The target is a putative bacterial 4-hydroxybenzoyl-CoA thioesterase, and the binder is a nanobody, numbered sequentially along its chain.

Target sequence: MMLSNTLKRRVEWGDCDPAGIVFNPQFFRWFDHGTSMLYEAAGWPKQEMLAKFGAAGCPLVDTRATFKAPCSYGDDIEITTEVAEVKDRSFDIRHTLTKNGKVCVEGVETRVWTVKDPERGLKSAPIPEELVRRFRAE

Starting nanobody: EVQLQESGGGLVQAGGSLRLSCAASGSVPSNNVMGWYRQAPGKQREVVAVIMSTGGRMYVDSVKGRFTISRDNAKNTVYLQMNSLKPEDTAVYYCNVYIDFDPRNQEWGKGTLVTVSS

This is the structural model for those sequences.
Amino acid sequence: MMLSNTLKRRVEWGDCDPAGIVFNPQFFRWFDHGTSMLYEAAGWPKQEMLAKFGAAGCPLVDTRATFKAPCSYGDDIEITTEVAEVKDRSFDIRHTLTKNGKVCVEGVETRVWTVKDPERGLKSAPIPEELVRRFRAE
Amino acid sequence: EVQLQESGGGLVQAGGSLRLSCAASGSVPSNNVMGWYRQAPGKQREVVAVIMSTGGRMYVDSVKGRFTISRDNAKNTVYLQMNSLKPEDTAVYYCNVYIDFDPRNQEWGKGTLVTVSS
């Protein structure tokens, strides 16, 4: 079982275009927040996590989402963010946005664990073992 | 003022490919979201794909695996590579930009027609 976190929210007017439909880039903001809360579920806010493990960052190297159904003003939605896969130097995070149990948007992002490198500035590095155990919710 | 200029539409056989381009000019802030929407006759406009200036991408389910959105930030240009085209992809394709992540601050292109024949 992989680490996960679920956020609940109601779609507000500020989330929407003039027709009351969620403005498509908003899903990226919600997913980014979900990833931040997933790090907190692992034990630390992102900046604290990076400092604890001596990391320069865990930047996005790919993110992709699929729109399956629209969301409108007043909808009650759930966003489940979970670790999808953990590799040696990278990890995938999955997002599932549901409305009344129906999937409306799915997303996957890939992040690379990085450390500072005197010559290159940044380079990939193995994910610390403690963090891997936390991502796997053991 | 932001202006959008689209290109690359046309007639293509089913199974074929097209590449759409959309160049944004004028006062384009670095924090923007560009994308492609389409409208077939008698249907509502639907999102096809969007891409953030930071590289995040979203696709409508019906084009997943067939279409790829990309961008060149230096040129403020977004591309839509459309492969394995189907007759149901026939539509006018519109370029769009959202500025400052504000749904009320957006510009649209005039659209480019894509016709996929069987």
């Amino acid at each position: 079982m992989m680490l996960s976190n679920t956020l609940k929210r109601r779609v507000e007017w500020g989330d929407c275009d003039p027709a009351g439909i969620v403005f498509n880039p908003q899903f990226f903001r919600w997913f980014d927040h979900g990833t931040s809360m997933l790090y907190e579920a692992a034990g630390w806010p992102k900046q604290e996590m990076l400092a604890k493990f001596g990391a320069a960052g865990c930047p996005l190297v790919d993110t992709r989402a699929t729109f399956k159904a629209p969301c409108s003003y007043g909808d009650d939605i759930e966003i489940t963010t979970e670790v999808a896969e953990v590799k040696d130097r990278s990890f995938d995070i999955r997002h599932t946005l549901t409305k009344n149990g129906k999937v409306c948007v799915e997303g996957v992002e890939t992040r690379v664990w990085t450390v500072k490198d005197p010559e290159r500035g940044l380079k990939s590095a193995p994910i610390p073992e403690e963090l891997v155990r936390r991502f796997r919710a053991e | 003022e932001v202006q959008l200029q689209e290109s690359g539409g046309g007639l293509v056989q089913a199974g074929g490919s097209l590449r759409l381009s959309c160049a944004a000019s004028g006062s384009v802030p670095s924090n923007n979201v560009m994308g492609w929407y389409r409208q077939a006759p008698g249907k509502q406009r639907e999102v096809v794909a969007v891409i953030m200036s930071t590289g995040g991408r979203m696709y409508v389910d019906s084009v997943k695996g067939r279409f790829t959105i990309s961008r060149d930030n230096a040129k403020n240009t977004v591309y839509l590579q459309m492969n394995s085209l189907k007759p149901e992809d026939t539509a006018v394709y519109y370029c769009n930009v959202y500025i400052d992540f504000d749904p009320r601050n957006q510009e649209w292109g005039k659209g480019t027609l894509v016709t996929v024949s069987s």

The site on the target combines a largely hydrophobic helical patch (N24 to R29), neighbouring loops (C16 to P18, and F23) and a strand edge (T63 to F67). All structures and binding outcomes here are computed, not measured. Each trial modifies the baseline, the best design so far.

## Trial 1: CDR2 and CDR3

Owing to Y59F+F101W, the complex is predicted to weaken. In the baseline, Y59 forms backbone hydrogen bonds with target A65 and F67, while F101 rests on target F23, P25 and R29. The variant has no reliable pose. Phenylalanine retains the backbone groups, so the bulkier tryptophan is the likelier, though unproven, cause.

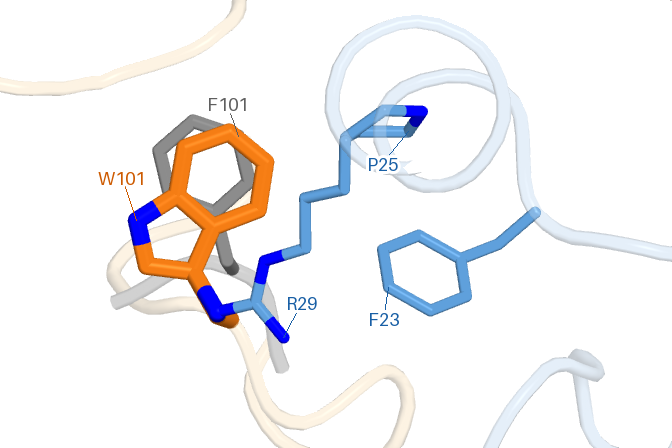
F101W beside target F23, P25 and R29, with the old side chain gray, the new one orange and target residues blue. Only one of the repeated predictions is pictured each time, with dashes for its possible hydrogen bonds; the description keeps to bonds found in a majority of the models.

## Trial 2: CDR1 and CDR3

V33L+R104L is expected to impair binding severely. V33 originally touches target P25, and R104 hydrogen-bonds to the backbone of target C16. Leucine's side chain cannot supply that bond and may fit poorly at 33, but no dependable pose emerges to check either idea.

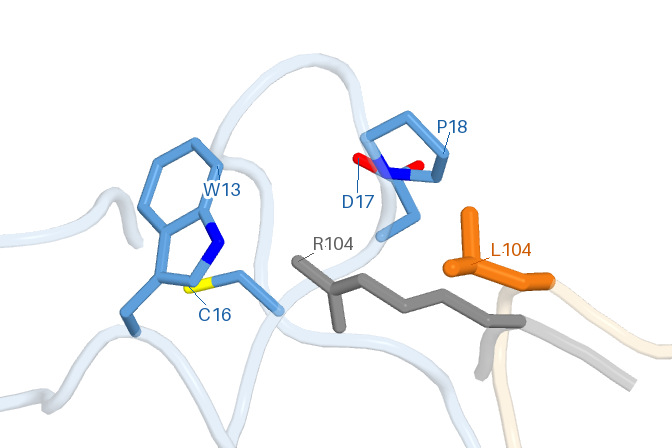
R104L near target W13, C16, D17 and P18.

## Trial 3: Two CDR2 glycines

With G55S+G56L, predicted binding worsens. Both glycines graze target T63, and G56 also brushes target F28. The variant's placement is uncertain; the new side chains may crowd the target or restrict the loop's shape.

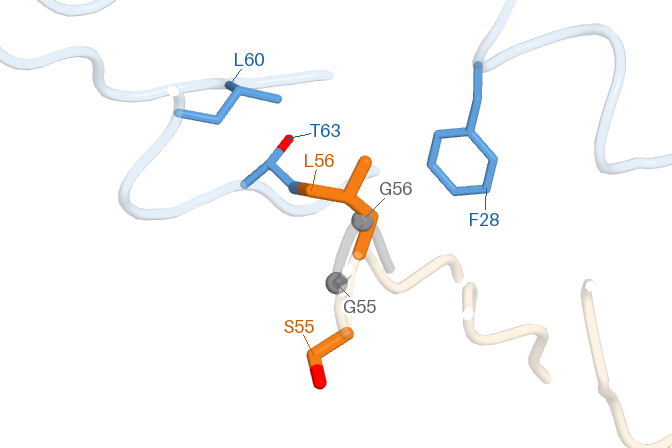
G55S+G56L near target F28, L60 and T63.

## Trial 4: Positions 58 and 59

Compared with the baseline, the binder carrying M58R+Y59I shows a large loss of predicted affinity. M58 nestles among target F27, F28, F31, A65 and F67, next to Y59's backbone pairing. No trustworthy pose remains. Burying arginine's charge in this oily pocket is plausibly costly, though isoleucine may contribute.

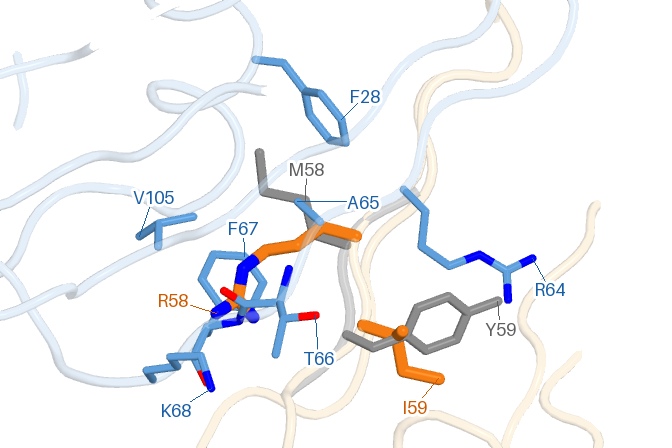
M58R+Y59I laid onto the earlier pose, near target F28 and R64 to K68.

## Trial 5: Positions 56 and 98

Owing to G56A+Y98I, the modelled complex strengthens, and this becomes the baseline. Where glycine only skims target F28 and T63, alanine packs against them, perhaps filling a small gap. I98 keeps tyrosine's contacts with target F23 and P25 using a compact, nonpolar side chain. Binder R57, M58 and P103 also gain contacts with target R64, N24 and D17, respectively. Neither replacement can take sole credit.

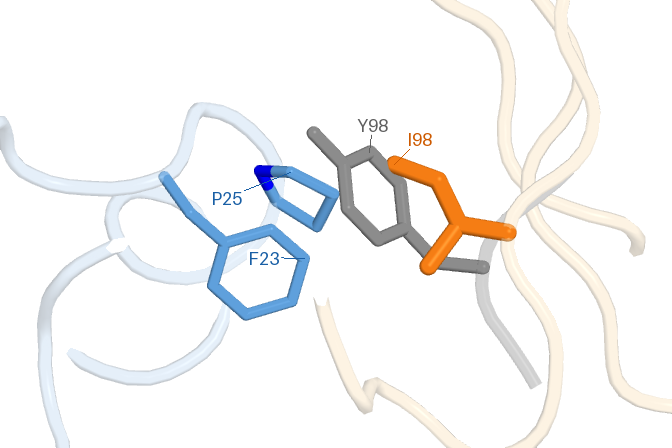
Y98I beside target F23 and P25.

## Trial 6: The CDR3 loop

F101W+P103L is predicted to impair binding greatly. F101 lies against the target's helical patch and P103 against target C16, D17 and F23; the variant cannot be placed reliably. Tryptophan again accompanies a loss, and removing proline may also loosen the loop.

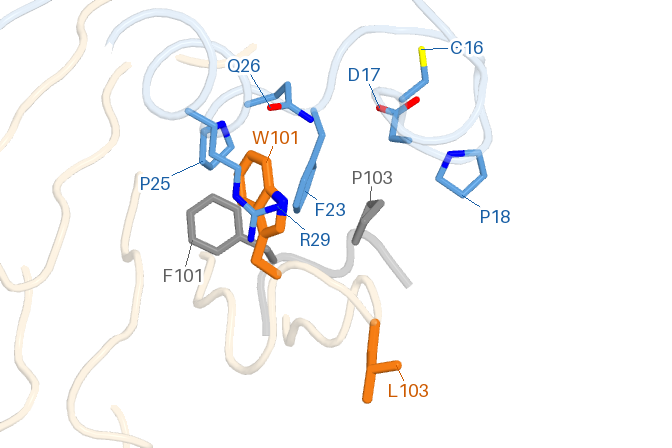
F101W+P103L near target C16 to P18, F23, P25 and R29.

## Trial 7: Positions 52 and 56

For M52Y+A56Q, predicted binding worsens sharply. Both original residues lean on target F28, with A56 also meeting target T63. No convincing pose results, possibly because a rigid ring and a longer polar side chain are hard to accommodate there.

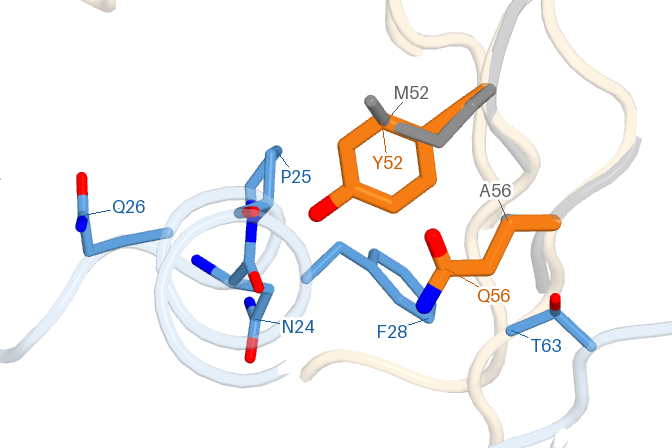
M52Y+A56Q laid onto the earlier pose, near target P25, F28 and T63.

## Trial 8: Positions 33 and 52

Against the baseline, V33I+M52Q shows a large drop in computed affinity. I33 keeps valine's contact with target P25, but Q52 only grazes target F28, which methionine packs against. This suggests that a polar amide is a poor partner for that aromatic ring, although V33I may share the blame.

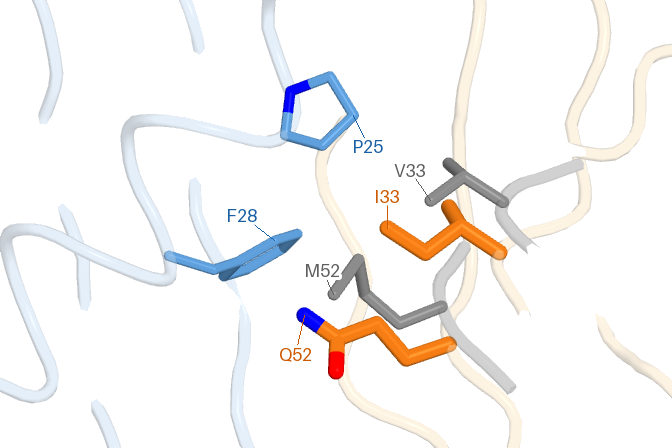
V33I+M52Q beside target P25 and F28.

## Trial 9: Three adjacent CDR2 residues

Owing to A56S+R57H+M58W, the complex is predicted to weaken greatly. The original stretch packs against target F28 and bonds to the backbone of target T63 and A65. The variant lacks a credible pose. Tryptophan may overfill methionine's pocket, but the three effects cannot be separated.

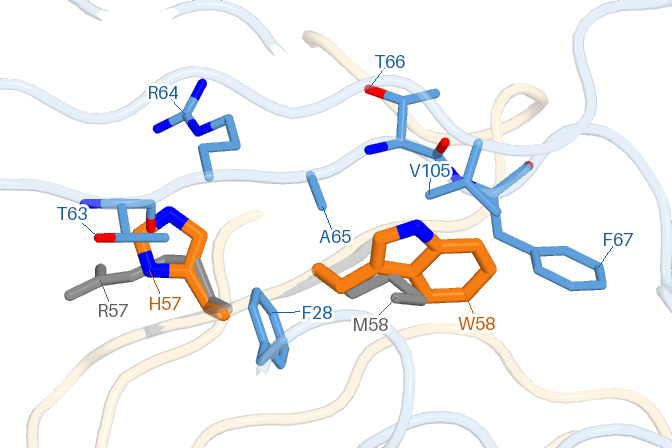
R57H+M58W laid onto the earlier pose, near target F28, T63 to F67 and V105.

## Trial 10: Positions 33 and 98

V33Y+I98V is expected to impair binding. Y33 reaches target F23 as well as P25, while the shorter V98 keeps F23 but loses P25. Tyrosine's extra reach apparently does not compensate, and its bulk could itself be a burden.

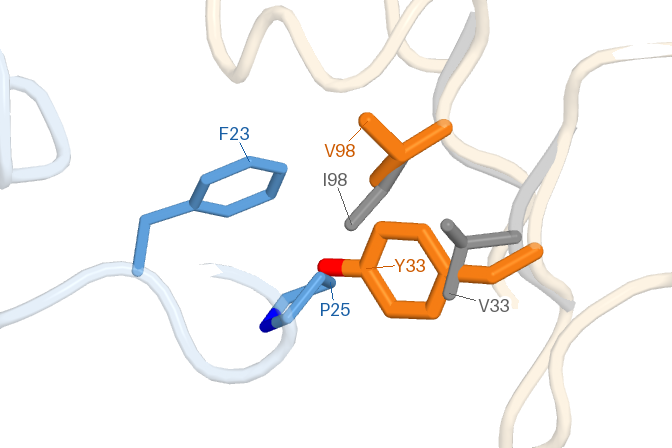
V33Y+I98V beside target F23 and P25.

## Trial 11: Two leucines in CDR3

With I98L+P103L, modelled binding worsens. L98 still meets target F23 and P25, but L103 gives up proline's hold on target C16, D17 and F23. Binder D102 gains a salt bridge to target R29, and binder R104 gains a hydrogen bond to the target G14 backbone and contact with F23. These gains seem insufficient to replace proline's packing.

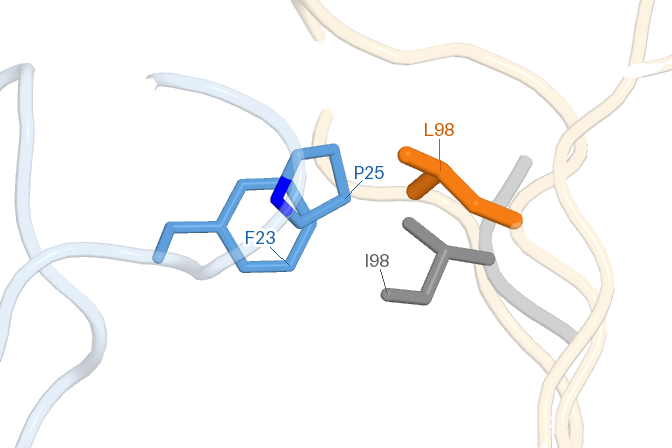
I98L beside target F23 and P25.

## Trial 12: Positions 98 and 103

Relative to the baseline, I98F+P103D shows a steep loss of predicted affinity. Both original residues contact target F23, and the variant's pose is unresolved. Since the starting design accommodates a ring at 98, aspartate is more suspect: it removes proline and may bring negative charge near target D17.

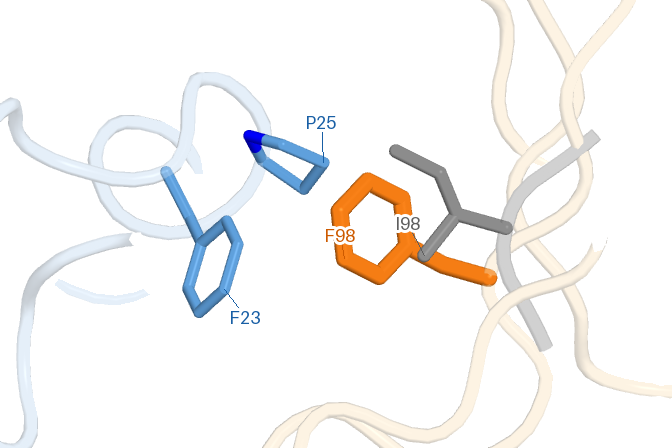
I98F beside target F23 and P25.

## Trial 13: Positions 53 and 59

Owing to S53H+Y59F, the predicted complex strengthens, giving a new baseline. Neither serine nor histidine at 53 contacts the target consistently, and F59 preserves the backbone bonds to target A65 and F67. The contacts do not explain the gain, but Y59F's presence here points further toward F101W in trial 1.

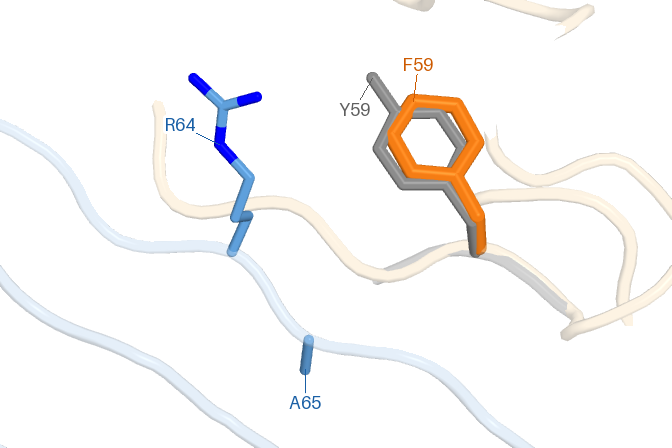
Y59F beside target R64 and A65.

## Trial 14: All three CDRs

N32S+R57K+D102N is predicted to improve binding, and is carried forward. K57 keeps the backbone bonds to target T63 and A65 and remains near the like-charged target R64, but lacks arginine's packing on R64 and salt bridge to target D62. Position 32 stays out of steady contact, and N102 loses aspartate's faint touch on target F23. Binder M52 and R104 gain packing on target P25 and P18, respectively, so the benefit may be indirect.

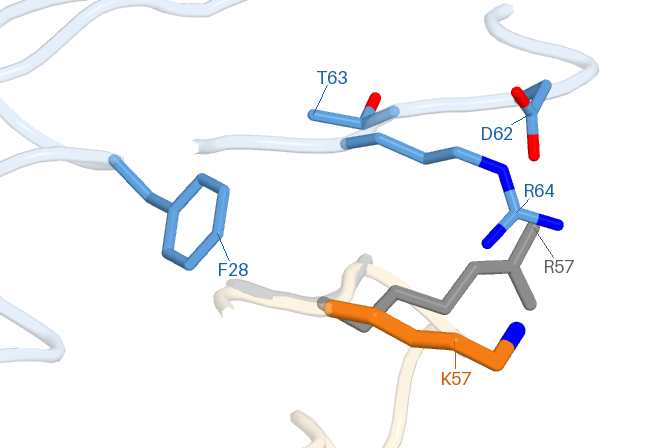
R57K near target F28, D62, T63 and R64.

## Trial 15: Positions 59 and 101

For F59M+F101G, predicted binding worsens greatly. F59 pairs with the target strand, and F101 covers target F23, P25, Q26 and R29. No reliable pose is found. Glycine removes that entire ring, a plausible cause, though methionine's part is unknown.

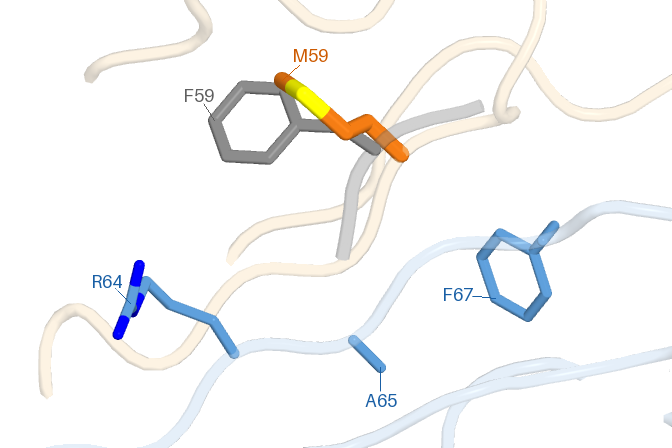
F59M near target R64, A65 and F67.

## What the target wants

The best design carries N32S+S53H+G56A+R57K+Y59F+Y98I+D102N. It has a confidently modelled interface and is predicted to bind far better than the start.

Final nanobody: EVQLQESGGGLVQAGGSLRLSCAASGSVPSNSVMGWYRQAPGKQREVVAVIMHTGAKMFVDSVKGRFTISRDNAKNTVYLQMNSLKPEDTAVYYCNVIIDFNPRNQEWGKGTLVTVSS

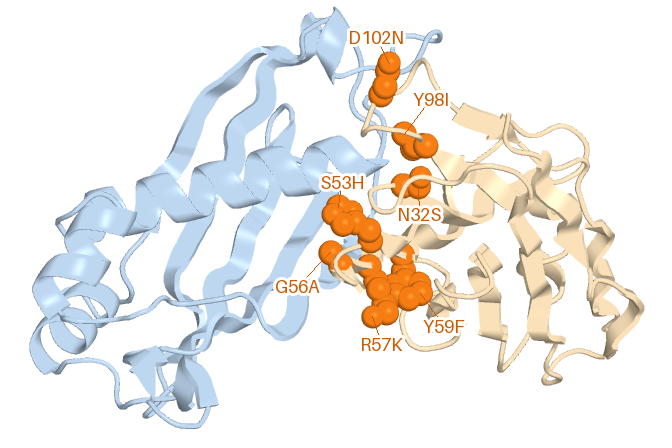
The final complex, with the target pale blue, the binder pale orange and side chains differing from the start as orange spheres.

The predictions favor backbone pairing from binder K57, F59 and D61 to the target strand, beside closely fitted hydrophobic side chains. In CDR2, that means methionine at 58 in the aromatic pocket, with methionine at 52 and a small alanine at 56 against target F28. Around target F23 and P25, they favor valine at 33, isoleucine at 98 and phenylalanine at 101, with proline at 103 against the adjoining loop. Binder Y37's hydrogen bond to target N24 and D61's salt bridge to target K68 persist, but are untested.

The predictions discourage charge or extra bulk at 58, polar replacements at 52, long side chains at 56, tryptophan or glycine at 101, and losing P103. Because every trial combines replacements, each of these preferences remains an inference.